# Editing a minibinder against a DUF2493 domain-containing protein from Bacillota

Target sequence: MRIAIVGSRDVKGFTLERMLPHIPPEATELVSGGAHGIDQMAEQAAQVLGLPIRIFRPDYKTNGRLAPLVRNRQIVEYADQIYAFWDNQSRGTAYTLKLCIEQDKPFRIIPLK

Starting binder: MKKYEIKIADSKEEAIKAFFDFMDSGKTGVIIALLSPNVVSVFFFENGKIIDAWQIKIEELNQ

Backbone model:
Amino acid sequence: MRIAIVGSRDVKGFTLERMLPHIPPEATELVSGGAHGIDQMAEQAAQVLGLPIRIFRPDYKTNGRLAPLVRNRQIVEYADQIYAFWDNQSRGTAYTLKLCIEQDKPFRIIPLK
Amino acid sequence: MKKYEIKIADSKEEAIKAFFDFMDSGKTGVIIALLSPNVVSVFFFENGKIIDAWQIKIEELNQ
């Protein structure tokens, strides 16, 4: 099962130890957007769990100012489930959740508090 | 005392609209969305902030 971990660039004190229990044991691959914050913590989680990780980075040369949107769509299409660790402020994460609703993609939101 | 709101959404468009409306209007309450023939999403809001939310496919229960 491909598990995408998305979320805020500011982790607001959220820790890897708090992230790990949310990752389902059926996970065979993690997926990340390669940004700071939650995306970087997902890379650490992959190392700890011994899982491969696939990173989708924005391609500004190909997609210009749409690169972050295209990247987010690639993540949603590739993953089986989306786990959003969200500060309730990031509009990028909010729009990723909109894509999940549109594509019938299972998701969970974990607020960073 | 804050008003607790309950929204039942019967389409993806309605669910998405309700999600942004609750967030932008600072609402406290729940959105329950009955989407595609086996997809349910639930969003719990407090003052326009999500405190818990998920979307599941019911068919996953038959595996």

All structures and binding effects described here were computed with a model, and none was measured.

## 1. Ala53→Gly

Binder Ala53, in strand 4, made a backbone-to-backbone hydrogen bond with target Ile109 and rested its methyl group against that residue. Replacing it with glycine was predicted to improve binding, and this candidate became the parent.

Gly53 kept the hydrogen bond but gave up the side-chain contact, and binder Phe19 lost touch with target Ala94. Fewer contacts hardly explain a gain, but removing the methyl may have let the paired strands sit together more comfortably.

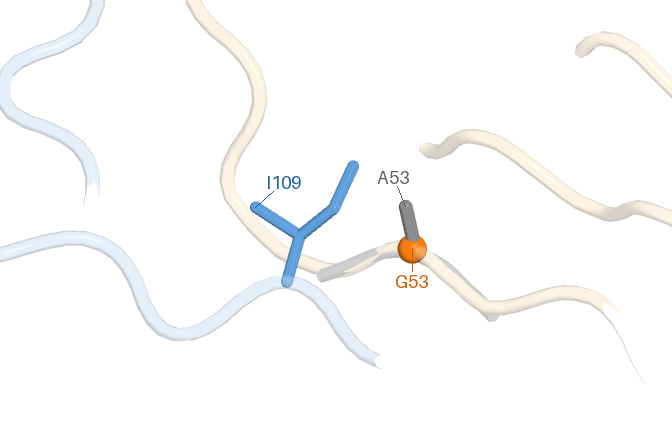
Ala53→Gly beside target Ile109, with the old side chain in gray, the new one in orange and target residues in blue. Each close-up shows one of several predicted models, with close polar atoms joined by dashes; the discussion ignores those that don't recur across predictions.

## 2. Val39→Met

Val39, in binder strand 3, lay against Asp104 in a target loop. Methionine here was predicted to be neutral, so the parent stayed.

Met39 touched the same aspartate. The longer nonpolar chain apparently had little more to offer a charged neighbor.

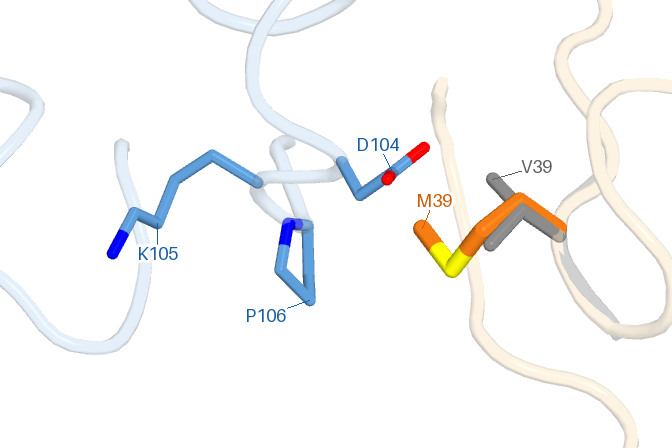
Val39→Met near target Asp104, Lys105 and Pro106.

## 3. Leu35→Lys and Lys57→Ala

The binder's loop residue Leu35 only grazed target Ile101, while Lys57 in strand 4 leaned on target Pro106. The double edit ranked lower than the parent and was dropped.

Lys35 made fuller contact with Ile101, and binder Ile50 gained contact with target Asn88. However, Ala57 no longer reached the target, and binder Lys12 came off Ile101. Losing the Pro106 contact or placing a charge beside an isoleucine could each have been costly.

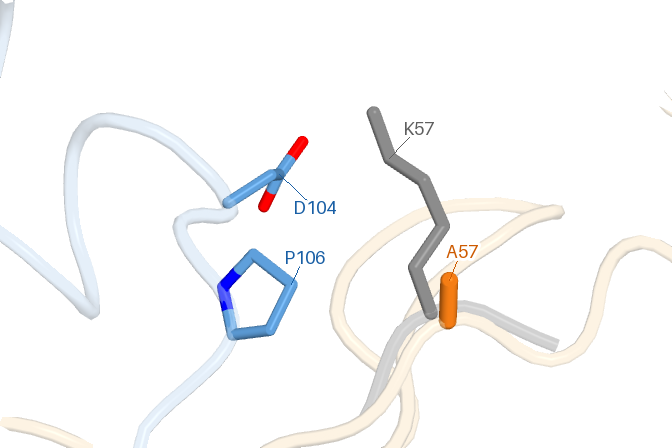
Lys57→Ala with target Asp104 and Pro106.

## 4. Met23→Arg and Val39→Met

Met23, in binder helix 1, rested on target Trp86, and Val39 on target Asp104. Together these edits were predicted to strengthen binding, and both were carried forward.

Arg23 lay along target Asn88 and hydrogen-bonded to its backbone, while Met39 stayed against Asp104. Binder Gly48 also gained a backbone hydrogen bond to Asn88, and binder Phe19 reached target Ile109. Since Val39→Met alone had been neutral in the same parent, the arginine probably supplied the gain. Its long chain ends in hydrogen-bond donors, well suited to an exposed loop backbone.

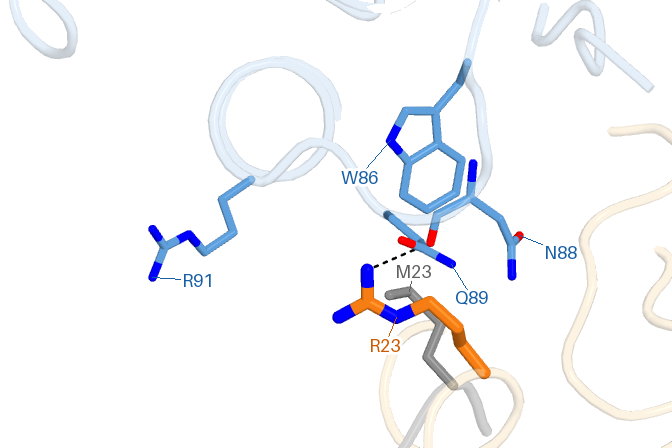
Met23→Arg among target Trp86, Asn88, Gln89 and Arg91.

## 5. Phe43→Tyr and Ile50→Asp

Phe43, in binder strand 3, contacted target Ile101, Phe107 and Ile109. Binder Ile50, in strand 4, touched target Trp86 and Ile109 and hydrogen-bonded through its backbone to Asn88. The result was a large predicted loss, and the parent was retained.

The model could not place this candidate with confidence. Both edits put polar groups into a hydrophobic patch, where shedding water is expensive. The aspartate looked the harsher change, but neither was tested alone.

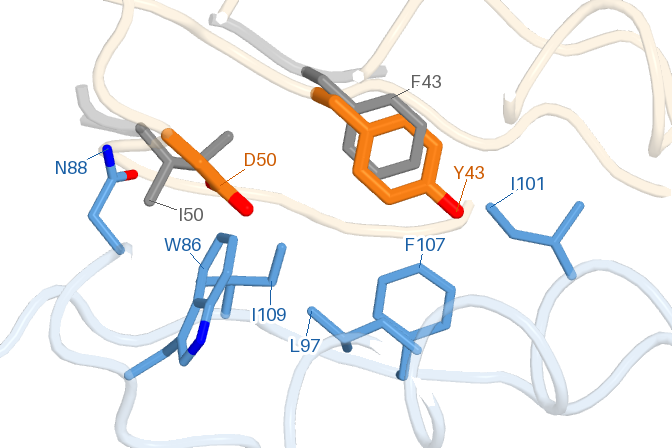
Ile50→Asp and Phe43→Tyr laid onto the parent's pose, near target Trp86, Ile101, Phe107 and Ile109.

## 6. Phe19→Tyr

From binder helix 1, Phe19 pressed against target Trp86 and Ile109. Adding a hydroxyl to its ring was predicted to impair binding severely, and the edit was discarded.

No reliable bound arrangement emerged. As this was a single edit, it suggested that the ring's tip sat in a snug, nonpolar space with no room or partner for a hydroxyl.

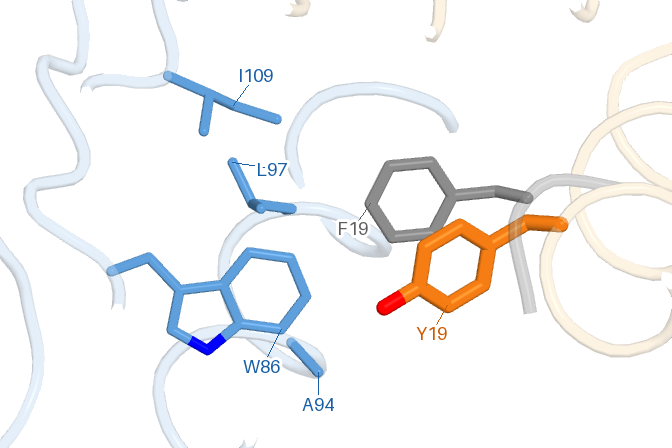
Phe19→Tyr with target Trp86, Ala94, Leu97 and Ile109.

## 7. Ile50→Val and Gly53→Ala

Binder Ile50 contacted target Trp86, Ile109 and the Asn88 loop, while Gly53 paired with the Ile109 backbone. This combination was predicted to weaken binding and was not kept.

Val50 preserved the isoleucine's contacts. Ala53 kept the hydrogen bond and touched Ile109 again, but binder Phe43 lost that residue. The returning methyl may have nudged the strands apart, consistent with candidate 1, although the smaller valine could also have contributed.

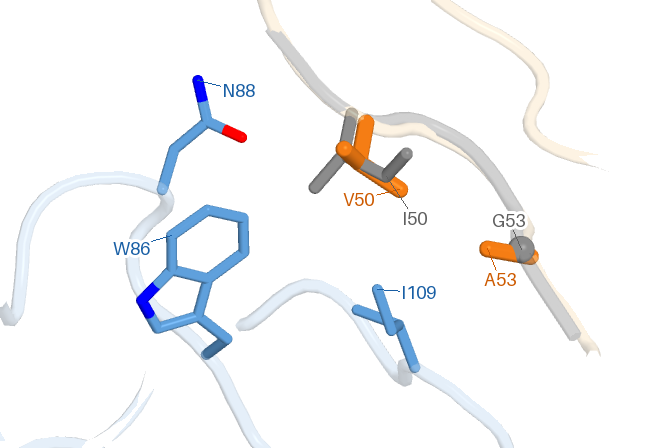
Ile50→Val and Gly53→Ala beside target Trp86, Asn88 and Ile109.

## 8. Arg23→Val and Gly53→Ile

Binder Arg23 held the backbone of target Asn88, and Gly53 that of target Ile109. The candidate ranked far lower, leaving the parent in place.

Its position on the target was uncertain. Valine cannot make arginine's side-chain hydrogen bond, and a branched isoleucine would probably crowd a spot where even alanine was disfavored.

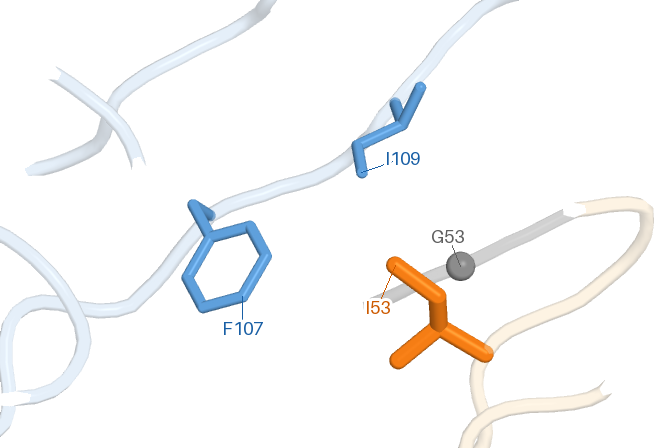
Gly53→Ile next to target Phe107 and Ile109.

## 9. Leu34→Gln

Leu34 sat in a binder loop without any consistent contact with the target. Glutamine there was predicted to be deleterious, so leucine stayed.

Gln34 did not engage the target either, but nearby binder Ser36 lost its hydrogen bond to target Asp104. The effect was presumably indirect, with leucine helping to hold the loop in shape.

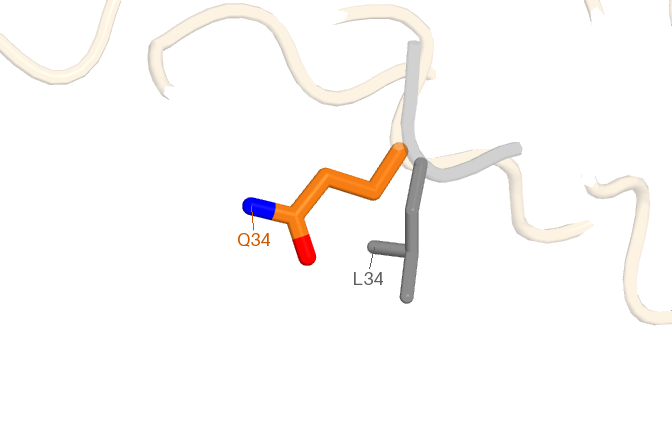
Leu34→Gln, with no target residue close enough to be drawn.

## 10. Ile51→Val

Ile51, in binder strand 4, just brushed target Pro111. Shortening it to valine left predicted binding essentially unchanged, and the parent was kept.

Val51 made the same glancing contact, so the missing carbon probably mattered little at this edge of the interface.

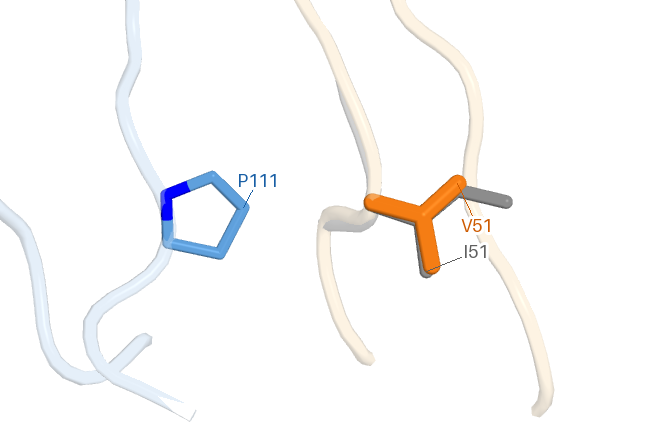
Ile51→Val near target Pro111.

## 11. Arg23→Glu and Phe43→Leu

Binder Arg23 was hydrogen-bonded to the target's Asn88 loop, and Phe43 spanned target Ile101, Phe107 and Ile109. These edits were predicted to weaken binding greatly and were rejected.

Glu23 left Asn88 for a salt bridge with target Lys98, and Leu43 retained only Phe107. Binder Phe19 abandoned target Trp86 and Ile109 for Lys98, which binder Phe20 also touched. Helix 1 seemed to have shifted, and the new salt bridge evidently did not make up for the lost hydrophobic fit.

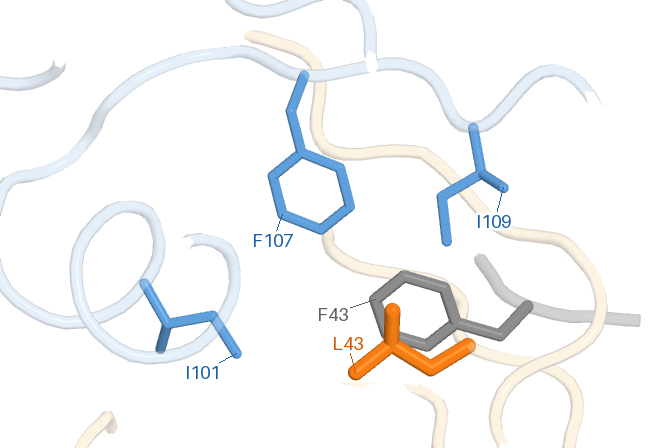
Phe43→Leu facing target Ile101, Phe107 and Ile109.

## 12. Phe20→Leu and Gln55→Met

Phe20, in binder helix 1, rested on target Ala94. Gln55, in strand 4, lay against target Phe107, paired with its backbone, and also hydrogen-bonded to the backbones of target Cys100 and Lys105. A steep predicted loss followed, so neither edit was adopted.

The model found no convincing complex. Methionine lacks the amide that lets glutamine bond to exposed backbone, while leucine offers less surface than phenylalanine. Either could have been responsible.

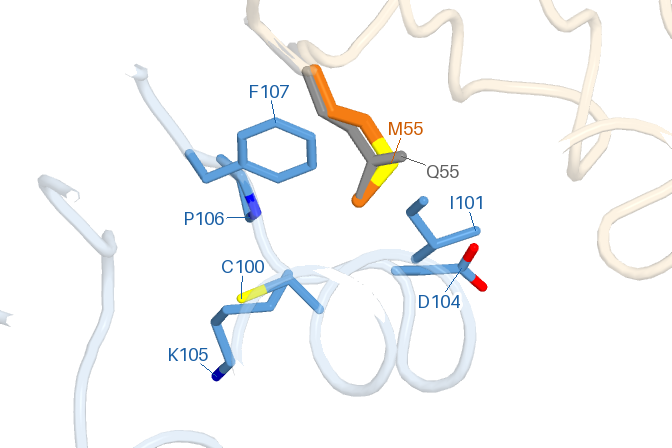
Gln55→Met among target Cys100, Lys105, Pro106 and Phe107.

## 13. Ser11→Asp and Leu35→Pro

Both positions lay in binder loops, with Ser11 clear of the target and Leu35 skimming target Ile101. This pair was predicted to be beneficial and became the new parent.

Asp11 remained off the target and Pro35 touched Ile101 only lightly, so the contacts did not explain the gain. Proline may have stiffened its loop, or aspartate may have stabilized the start of helix 1.

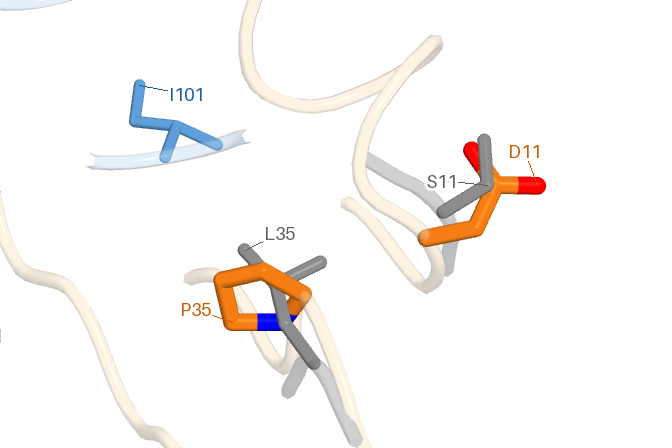
Leu35→Pro and Ser11→Asp, with target Ile101.

## 14. Phe20→Val and Gly53→Lys

Binder Phe20 covered target Ala94, and Gly53 sat against the backbone of target Ile109. The candidate ranked well below the parent and was set aside.

No trustworthy pose was obtained. Lysine would force a long, charged chain into the apparently tight strand junction, and valine might fall short of Ala94. The two effects could not be separated.

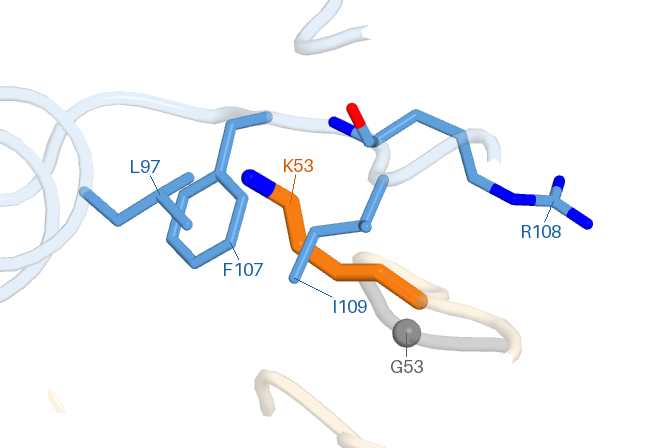
Gly53→Lys laid onto the parent's pose, near target Leu97, Phe107, Arg108 and Ile109.

## 15. Arg23→Ser and Ser36→Ala

In this parent, binder Arg23 touched target Trp86 as well as bonding to Asn88, and the loop residue Ser36 hydrogen-bonded to target Asp104. Trimming both was predicted to impair binding, and the parent stood.

Ser23 fell out of contact, and Ala36 merely brushed Asp104. Also lost were the bond from binder Gly48 to Asn88 and the contacts of binder Phe19 with target Ile109 and binder Lys57 with target Pro106. The first two had arrived with Arg23, supporting the idea that it steadied its surroundings, though the missing Ser36 hydroxyl may have mattered too.

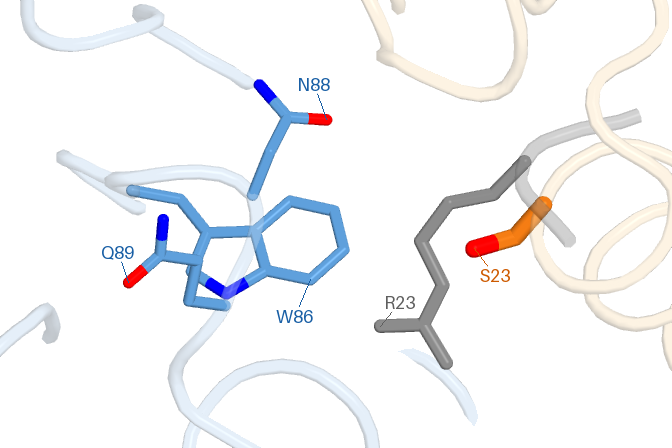
Arg23→Ser beside target Trp86, Asn88 and Gln89.

## 16. Ala15→Asp and Gly53→Ser

Ala15, in binder helix 1, made slight contact with target Ile101, while Gly53 paired with target Ile109. The edits were predicted to be strongly deleterious and were not carried forward.

Asp15 pressed against Ile101, and Ser53 touched Ile109 and hydrogen-bonded to its backbone. Meanwhile, binder Ile16, Arg23 and Met39 lost target Glu102, Trp86 and Pro106, respectively. A carboxylate against a hydrophobic residue and added bulk at the strand junction were both plausible causes.

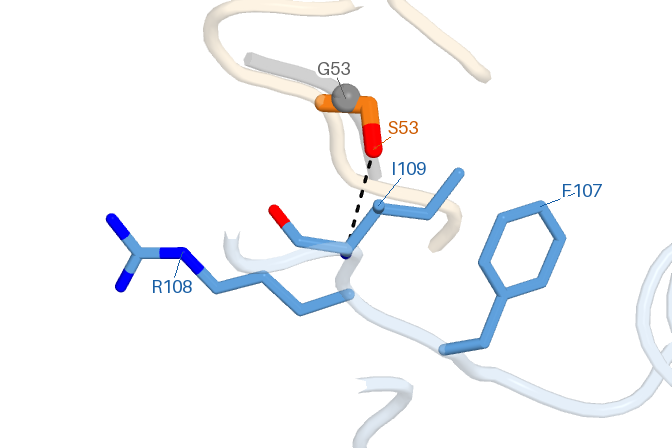
Gly53→Ser with target Phe107, Arg108 and Ile109.

## 17. Ala15→Gly and Ile50→Phe

Binder Ala15 sat at the edge of target Ile101, and Ile50 nestled against target Trp86 and Ile109. This candidate brought a large predicted loss, so the parent remained.

Its binding mode could not be modelled confidently. Glycine tends to destabilize helices, and phenylalanine may have been too bulky for the space isoleucine filled.

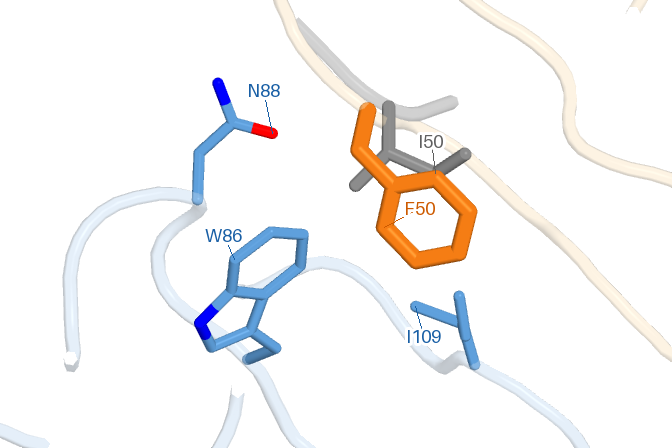
Ile50→Phe laid onto the parent's pose, beside target Trp86, Asn88 and Ile109.

## What this target wants from a binder

The best design was candidate 13, which carried Ser11→Asp, Met23→Arg, Leu35→Pro, Val39→Met and Ala53→Gly. It ranked far higher than the starting binder and had a confidently predicted interface.

Final binder: MKKYEIKIADDKEEAIKAFFDFRDSGKTGVIIALPSPNMVSVFFFENGKIIDGWQIKIEELNQ

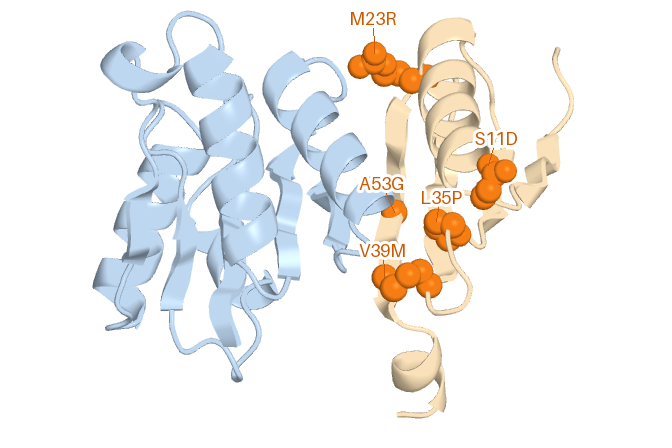
The whole final complex, with the target in pale blue, the binder in pale orange and side chains that differ from the start as orange spheres.

The predictions favored a binder strand paired closely with target Phe107 through Ile109, with glycine at binder position 53. Beside it, binder Phe19, Phe43 and Ile50 covered the hydrophobic patch of target Trp86, Phe107 and Ile109, while Ile16 and Phe20 met the target helix. Among these hydrophobic residues, only Phe19 was edited alone, so the evidence for the others was less direct.

Around that core, the predictions favored polar side chains able to reach the target's loops and backbone: binder Arg23 to Asn88, Gln55 to Cys100 and Lys105, and Ser36 to Asp104. Binder Lys12 and Asp52 formed salt bridges with target Asp104 and Arg108, but were never varied. Binder positions 39 and 51 tolerated the nonpolar swaps tried, while the loop did better keeping Leu34, and Pro35 helped only as far as could be told from its pairing with Asp11.

The predictions argued against adding a side chain at binder position 53, putting hydroxyls or charges into the hydrophobic patch, resizing the residues that filled it, and removing the hydrogen bonds around its rim.